Substitutions in a nanobody designed against a Fic family protein

The target was a Fic family protein from Bacteroidota: MITLIQAEKIHNILIDSFGGTKGIRDQGGLMSALSRPFQTFEGSDLYITVIEKAAALIESLINKHPFIDGNKRTGYVLMRLLLLDNGRALFQVSNQPL

The starting nanobody (VHH), numbered sequentially along its chain, was: QVQLVETGGGSVQAGDSLTLSCAASERSVASIAVGWYRQVPGKEREPVAALNLIDGRTNYADSVEGRFTISRDNAKNTMYLRMSSLKPEDTAVYYCAAAGFDRNLRLGVYWGQGTQVTVSS

Modelled complex:
């Protein structure tokens, strides 16, 4: 699960590299978007596959527009990281080539 | 195109310390992870140390745990590998690597050209 702190760090990295204005416009909206992939209904996950979870994440980020700038860029990267994190891809540099 | 440049390699005696540096030529890649690999001739390139730039977690090969430290200076856009208690087995070409997104948001891995570290008995 991507945390609020991690999402903000990724936003800052993307703004630093590619331009735009840093900041969270709607922290509640950001927290809601980050938790949506893991929502449950009657004790069962609403989004079962990692692809469904990723789609729920990016859709929610784009709709809620929680950052001042770079919501589509940040949303796409967060989606990619959710997919990679379930495969533990963030640690592949230490274990095997990407 | 980003180029990574390693510096600080050389020849030292067993027990010595050495610090490697890795600088990026430009900031056109949004790096999310950085690391060090090494290669002994005739062997596969192996991971040595990695730093997750998102959460700050580090990971080390068992053979270097407790002796090597990876770090980063964000202001200088430079990564370091501090190597202490060096052993002849640490002799290798050391490569830095960065994983990140380019302007088109394609995820890639970028490598330096390598720097030789030689540890004599």
């Amino acid at each position: 699960m991507i945390t609020l702190i991690q999402a903000e760090k990724i936003h800052n990295i993307l703004i630093d590299s590619f331009g735009g204005t840093k900041g969270i416009r709607d922290q509640g909206g950001l927290m809601s978007a980050l938790s949506r992939p893991f929502q449950t209904f009657e004790g069962s996950d609403l989004y079962i596959t990692v692809i469904e979870k990723a789609a729920a994440l990016i859709e929610s980020l784009i709709n809620k527009h929680p950052f001042i700038d770079g919501n589509k860029r940040t949303g796409y990267v967060l989606m990619r990281l959710l997919l990679l994190d379930n495969g533990r891809a963030l640690f592949q540099v230490s274990n095997q080539p990407l | 195109q980003v180029q990574l440049v390693e510096t600080g390699g050389g020849s030292v005696q067993a027990g010595d310390s050495l610090t490697l540096s890795c600088a990026a030529s430009e900031r056109s890649v949004a790096s999310i992870a950085v690391g060090w690999y090494r290669q002994v001739p005739g062997k596969e390139r192996e991971p040595v140390a990695a730093l997750n730039l998102i959460d700050g977690r580090t990971n080390y090969a068992d053979s270097v745990e407790g002796r090597f430290t990876i770090s980063r200076d964000n202001a200088k856009n430079t990564m370091y590998l501090r190597m202490s208690s060096l052993k002849p087995e640490d002799t290798a070409v050391y490569y830095c690597a960065a994983a990140g997104f380019d302007r088109n948001l394609r995820l890639g891995v970028y490598w330096g050209q390598g720097t030789q570290v030689t540890v004599s008995s």

Every structure and outcome described here was computed, and binding was never measured.

1. The first variant combined R27Y in CDR1 with N59T in CDR2, and it was about as good a predicted binder as the starting design. Arg27 had only grazed the target's Ser17, and tyrosine found no lasting partner, while position 59 made no consistent contact as either asparagine or threonine. The framework residue Pro47 lost its contact with target Ser94 at no evident cost. The starting design remained the parent sequence.

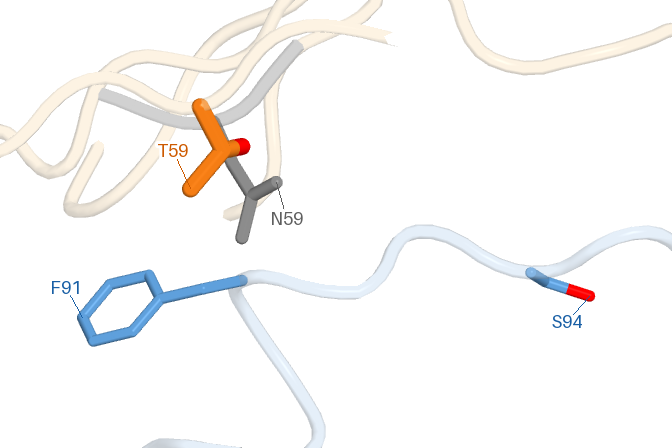
N59T is shown with target Phe91 and Ser94, with the old side chain in gray, the new one in orange and the target's residues in blue. Only one of the repeated predictions is pictured each time, with dashes for its possible hydrogen bonds; some don't hold up in repeat predictions, and the text doesn't count them.

2. F101S and R103I, both in CDR3, gave a far poorer predicted binder. In the parent sequence, Phe101 lay against the target's helical residues Val77 and Arg80, and Arg103 rested on target Phe18. The variant could not be placed reliably on the target. Serine is too small and polar to cover the surface that a phenyl ring covers, and isoleucine lacks the reach of arginine, so either substitution could have been responsible. Neither was kept.

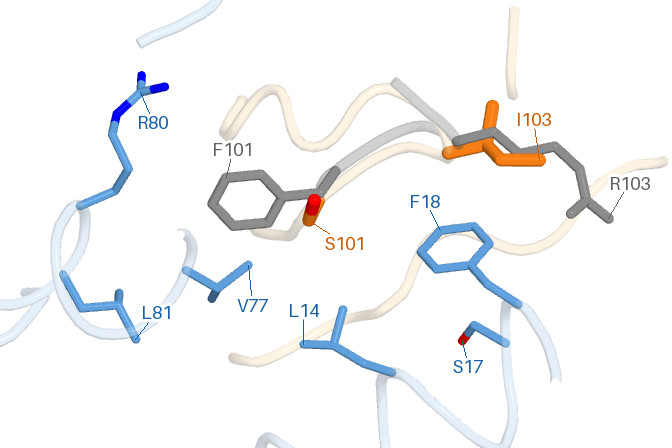
F101S and R103I are shown with target Leu14, Ser17, Phe18, Val77, Arg80 and Leu81.

3. With L105E in CDR3, the nanobody was neither a better nor a poorer predicted binder. Leu105 had sat against target Arg73 and Tyr76. Glutamate kept both contacts, reached Val77, formed a salt bridge with Arg73 and made a hydrogen bond from its backbone to Arg80. The backbone of binder Arg103 also bonded to Arg73, while Pro47 left target Ser94. The new polar interactions may only have repaid the cost of taking a charged group partly out of water. Leucine stayed.

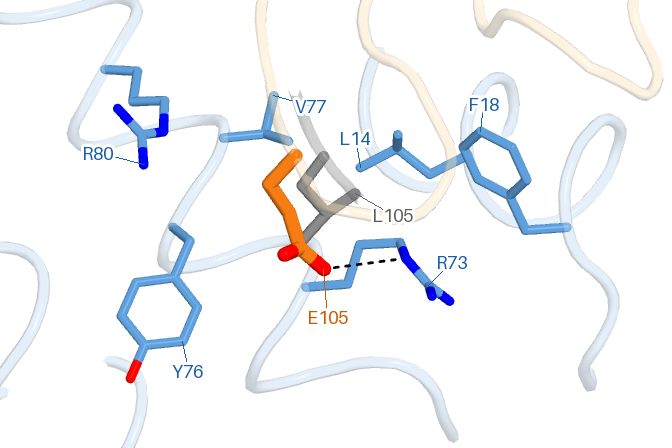
L105E appears among target Leu14, Phe18, Arg73, Tyr76, Val77 and Arg80.

4. The CDR3 substitution F101W produced a poorer predicted binder and was dropped. Phenylalanine had fitted against target Val77 and Arg80, but with tryptophan no dependable binding arrangement emerged. Aromatic character alone was therefore not enough. The larger indole ring may have been difficult to accommodate against this helix.

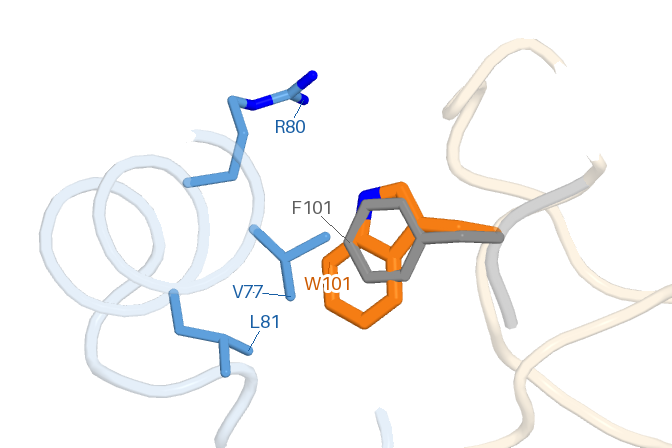
F101W is drawn beside target Val77, Arg80 and Leu81.

5. L105F, also in CDR3, made the nanobody a poorer predicted binder. Leucine's contacts with target Arg73 and Tyr76 gave way to an uncertain placement of the whole binder, and the parent sequence stood. Since glutamate had been tolerated here, the position seemed more sensitive to shape than to polarity: a broad, rigid ring may not fit where leucine and glutamate did.

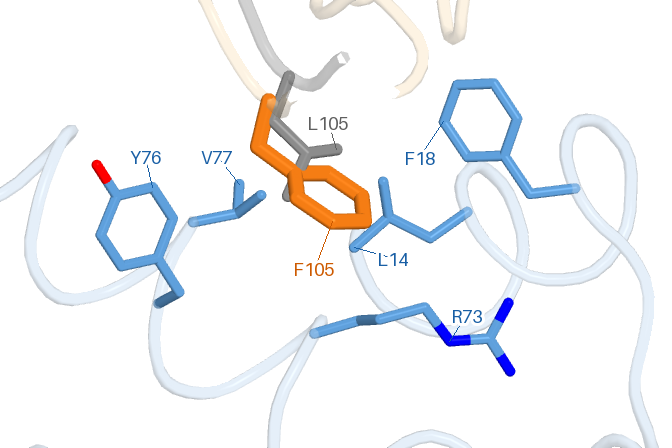
L105F is shown with target Leu14, Phe18, Arg73, Tyr76 and Val77.

6. Pairing A30G in CDR1 with N52H in CDR2 yielded a far poorer predicted binder. Ala30 had nestled against target Leu14 and Phe18, and Asn52 had brushed the target's loop residue Phe91. The variant had no trustworthy modelled complex. Glycine removes a nonpolar methyl group and loosens the backbone, while histidine adds bulk near the target loop, but their effects could not be separated. Both were discarded.

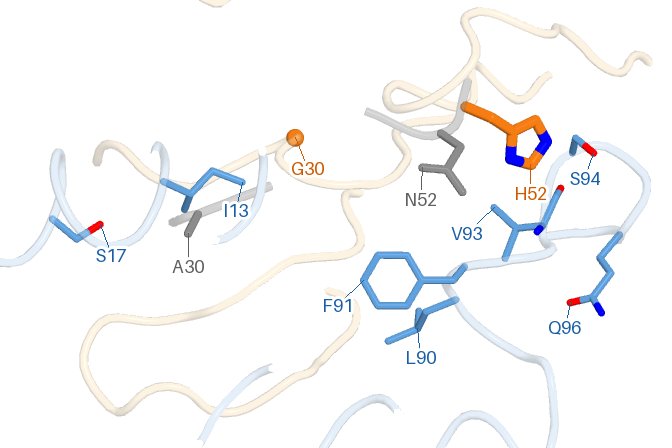
N52H and A30G appear with target Ile13, Ser17, Leu90, Phe91, Val93, Ser94 and Gln96.

7. The CDR1 variant S28G was a comparable predicted binder to the parent sequence. Serine and glycine each made only glancing contact with target Phe18, suggesting that the hydroxyl group contributed little. The contact between binder Pro47 and target Ser94 again disappeared without an apparent penalty. The substitution was not adopted.

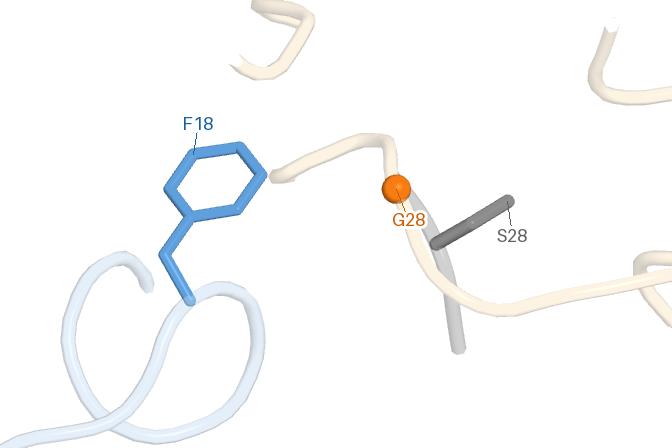
S28G is drawn with target Phe18.

8. N52L in CDR2 resulted in a poorer predicted binder, so asparagine was retained. Although Asn52 only skimmed target Phe91, the leucine variant could not be positioned with confidence. So light a contact does not readily explain the loss. Asparagine's small polar amide may have helped to shape CDR2, which would also fit the result for the pair containing N52H.

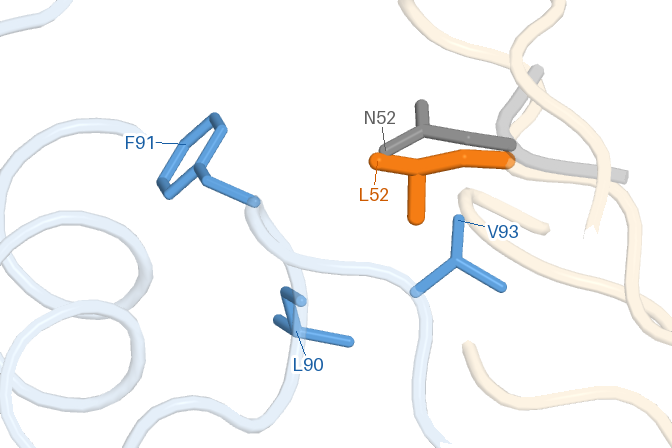
N52L is shown near target Leu90, Phe91 and Val93.

9. Two CDR1 substitutions, S31I and G35P, together gave a better predicted binder. Position 31 grazed target Ile13 both before and after, and position 35 had no regular partner in either form. The differences lay elsewhere: binder Asp55 met target Gln6, and binder Leu107 met target Leu98, while Pro47 parted from target Ser94. Proline and the branched isoleucine both restrict the backbone and may have adjusted how the loops were presented, though neither could be credited alone. This variant became the parent sequence.

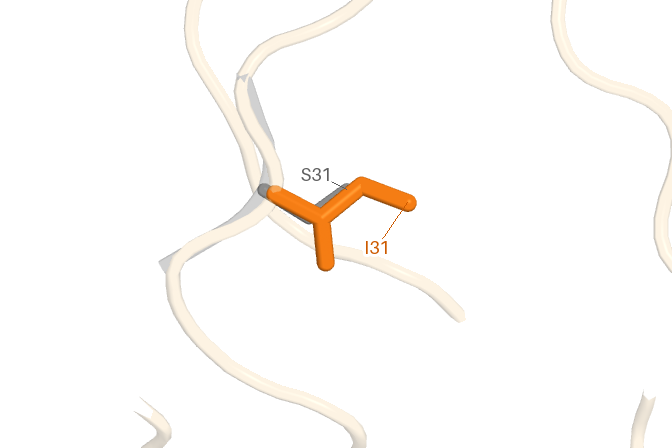
S31I is shown with no target residue close enough to be drawn.

10. R27F in CDR1 left the nanobody an essentially unchanged predicted binder. Arginine's faint contact with target Ser17 vanished, and phenylalanine, like tyrosine earlier, found nothing to settle against. The backbone hydrogen bond from binder Val29 to Ser17 was also lost, as was the contact of Leu107 with target Leu98, so neither appeared indispensable. Arg27 was kept.

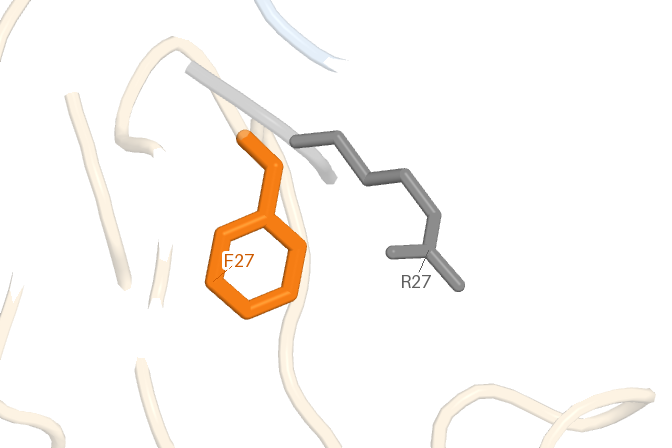
R27F is shown without target residues, as none lies near enough.

11. A33R, another CDR1 substitution, produced a better predicted binder and was carried forward. Ala33 had made no sustained contact, whereas the longer arginine just reached Leu90 and Leu98 in the target's terminal loop region. Its methylene groups can lie beside leucines while its charged tip stays in water. These contacts were slight, however, and explain the gain only in part.

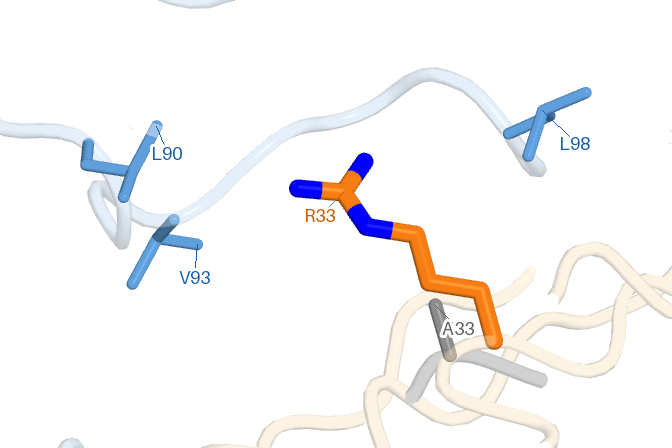
A33R appears with target Leu90, Val93 and Leu98.

12. The variant carrying A97W, at the base of CDR3, was a far poorer predicted binder. Neither alanine nor tryptophan engaged the target consistently, and binder Arg33 even gained a hydrogen bond to the backbone of target Leu90. The contacts thus did not account for the result. One possibility is that the bulky ring disturbed the nanobody's own packing beneath its loops. Alanine remained.

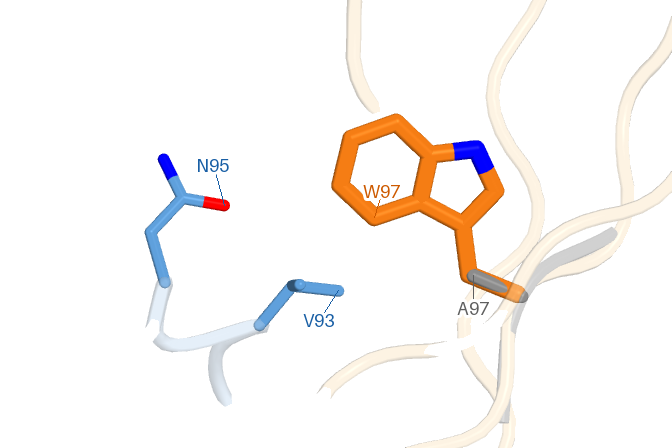
A97W is shown with target Val93 and Asn95, with the old binder laid onto the new pose.

13. F101V in CDR3 led to a far poorer predicted binder and was rejected. In the current parent sequence, Phe101 contacted target Leu81 as well as Val77 and Arg80; with valine, the binding geometry was unresolved. Valine is hydrophobic but probably too short to span this patch. Taken with the tryptophan variant and the pair containing serine, this pointed to a preference for phenylalanine's particular size and flat shape.

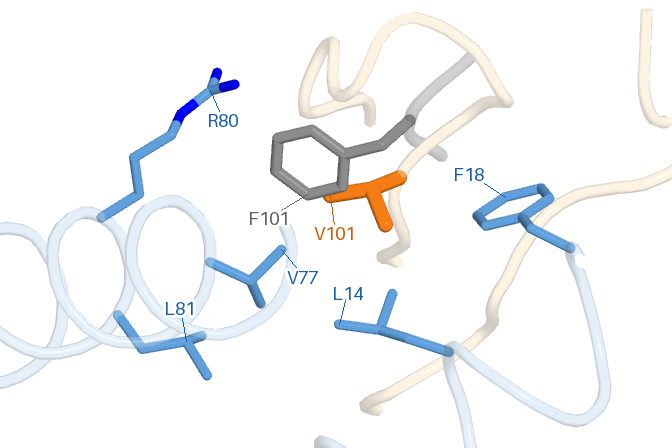
F101V is drawn among target Leu14, Phe18, Val77, Arg80 and Leu81.

14. With I54L in CDR2, the nanobody became a far poorer predicted binder. Ile54 had lain against Gln6 and Ile10, a turn apart on a target helix. Leucine held only Ile10, and the binder shifted on the target. The two side chains are isomers, so the likely cause was shape, with isoleucine's branch nearer the backbone suiting this surface better. The parent sequence kept Ile54.

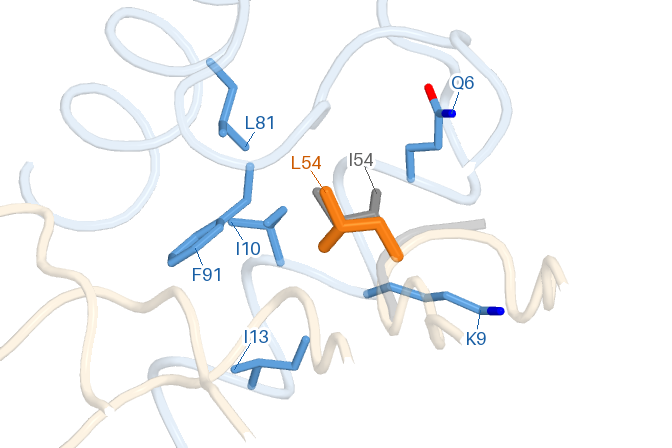
I54L is shown with target Gln6, Lys9, Ile10, Ile13, Leu81 and Phe91.

15. The CDR3 substitution V109T made a better predicted binder. Valine had contacted target Leu98, whereas threonine sat against the neighbouring Pro97, and binder Asn59 gained a contact with target Val93. Threonine keeps valine's branched shape but exchanges a methyl for a hydroxyl, which may have suited a partly exposed site and let the target loop settle differently. Thr109 entered the parent sequence.

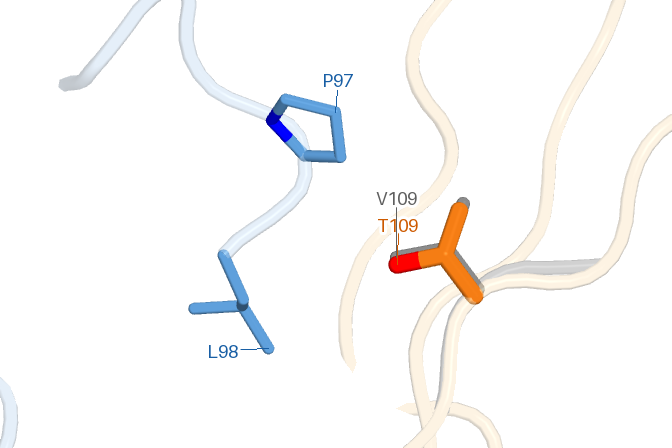
V109T appears beside target Pro97 and Leu98.

16. A50G and D55G, both in CDR2, gave a poorer predicted binder and were not retained. Ala50 by now had no persistent contact, and glycine there only brushed target Val93. Asp55 had lightly touched target Gln6 and Phe91, which glycine no longer did. Farther away, binder Pro35, Tyr37 and Trp111 all lost contact with target Pro97. Added flexibility in CDR2 may have unsettled the target loop's seating, although the share of each glycine was unknown.

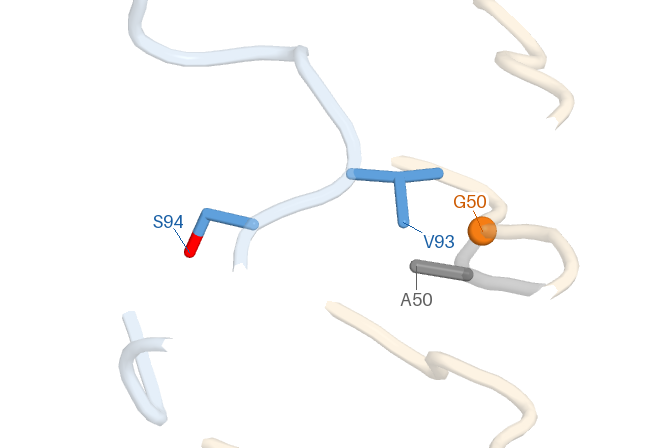
A50G is drawn with target Val93 and Ser94.

The best design overall was variant 15, which carried S31I, A33R, G35P and V109T. It was a far better predicted binder than the starting nanobody, and its interface was modelled with moderate confidence.

Its sequence was: QVQLVETGGGSVQAGDSLTLSCAASERSVAIIRVPWYRQVPGKEREPVAALNLIDGRTNYADSVEGRFTISRDNAKNTMYLRMSSLKPEDTAVYYCAAAGFDRNLRLGTYWGQGTQVTVSS

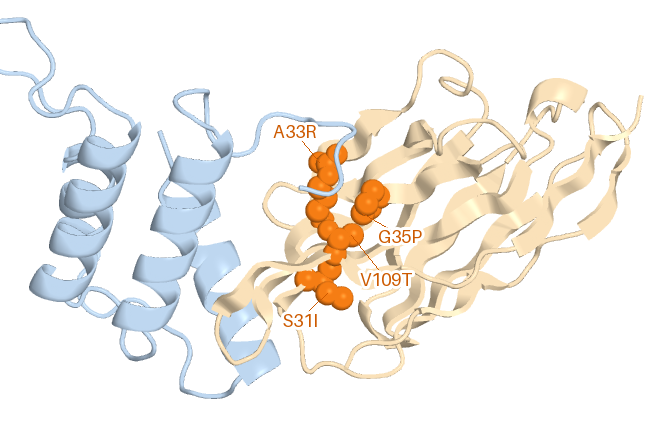
The final complex is shown with the target in pale blue, the binder in pale orange and the side chains that differ from the start as orange spheres.

The predictions favored a binder that covered both the target's helices and its terminal loop region, mostly through closely fitted nonpolar contacts. On the helices, the clearest preferences were for phenylalanine at binder position 101, against Val77, Arg80 and Leu81, and isoleucine at 54, against Gln6 and Ile10 as well as the loop's Phe91. Position 105 accepted leucine or glutamate beside target Arg73 and Tyr76. Binder Ala30 and Arg103 covered target Phe18 and seemed worth preserving, although each was changed only as part of a pair.

In the loop region, target Pro97 was surrounded by binder Pro35, Tyr37, Thr109 and Trp111, and target Leu98 by binder Ile32, Ala99 and Leu107. Here the predictions favored threonine over valine at 109 and a long arginine over alanine at 33, along with the CDR1 pairing of Ile31 and Pro35.

They disfavored a larger or smaller residue at 101, leucine at 52 or 54, a bulky ring at 97 or 105, and the pair of glycines at 50 and 55. Aromatic residues at 27 and glycine at 28 offered no benefit. The predicted gains came from positions with little direct contact or beside the target's terminal loop, with the main helix-facing side chains left intact.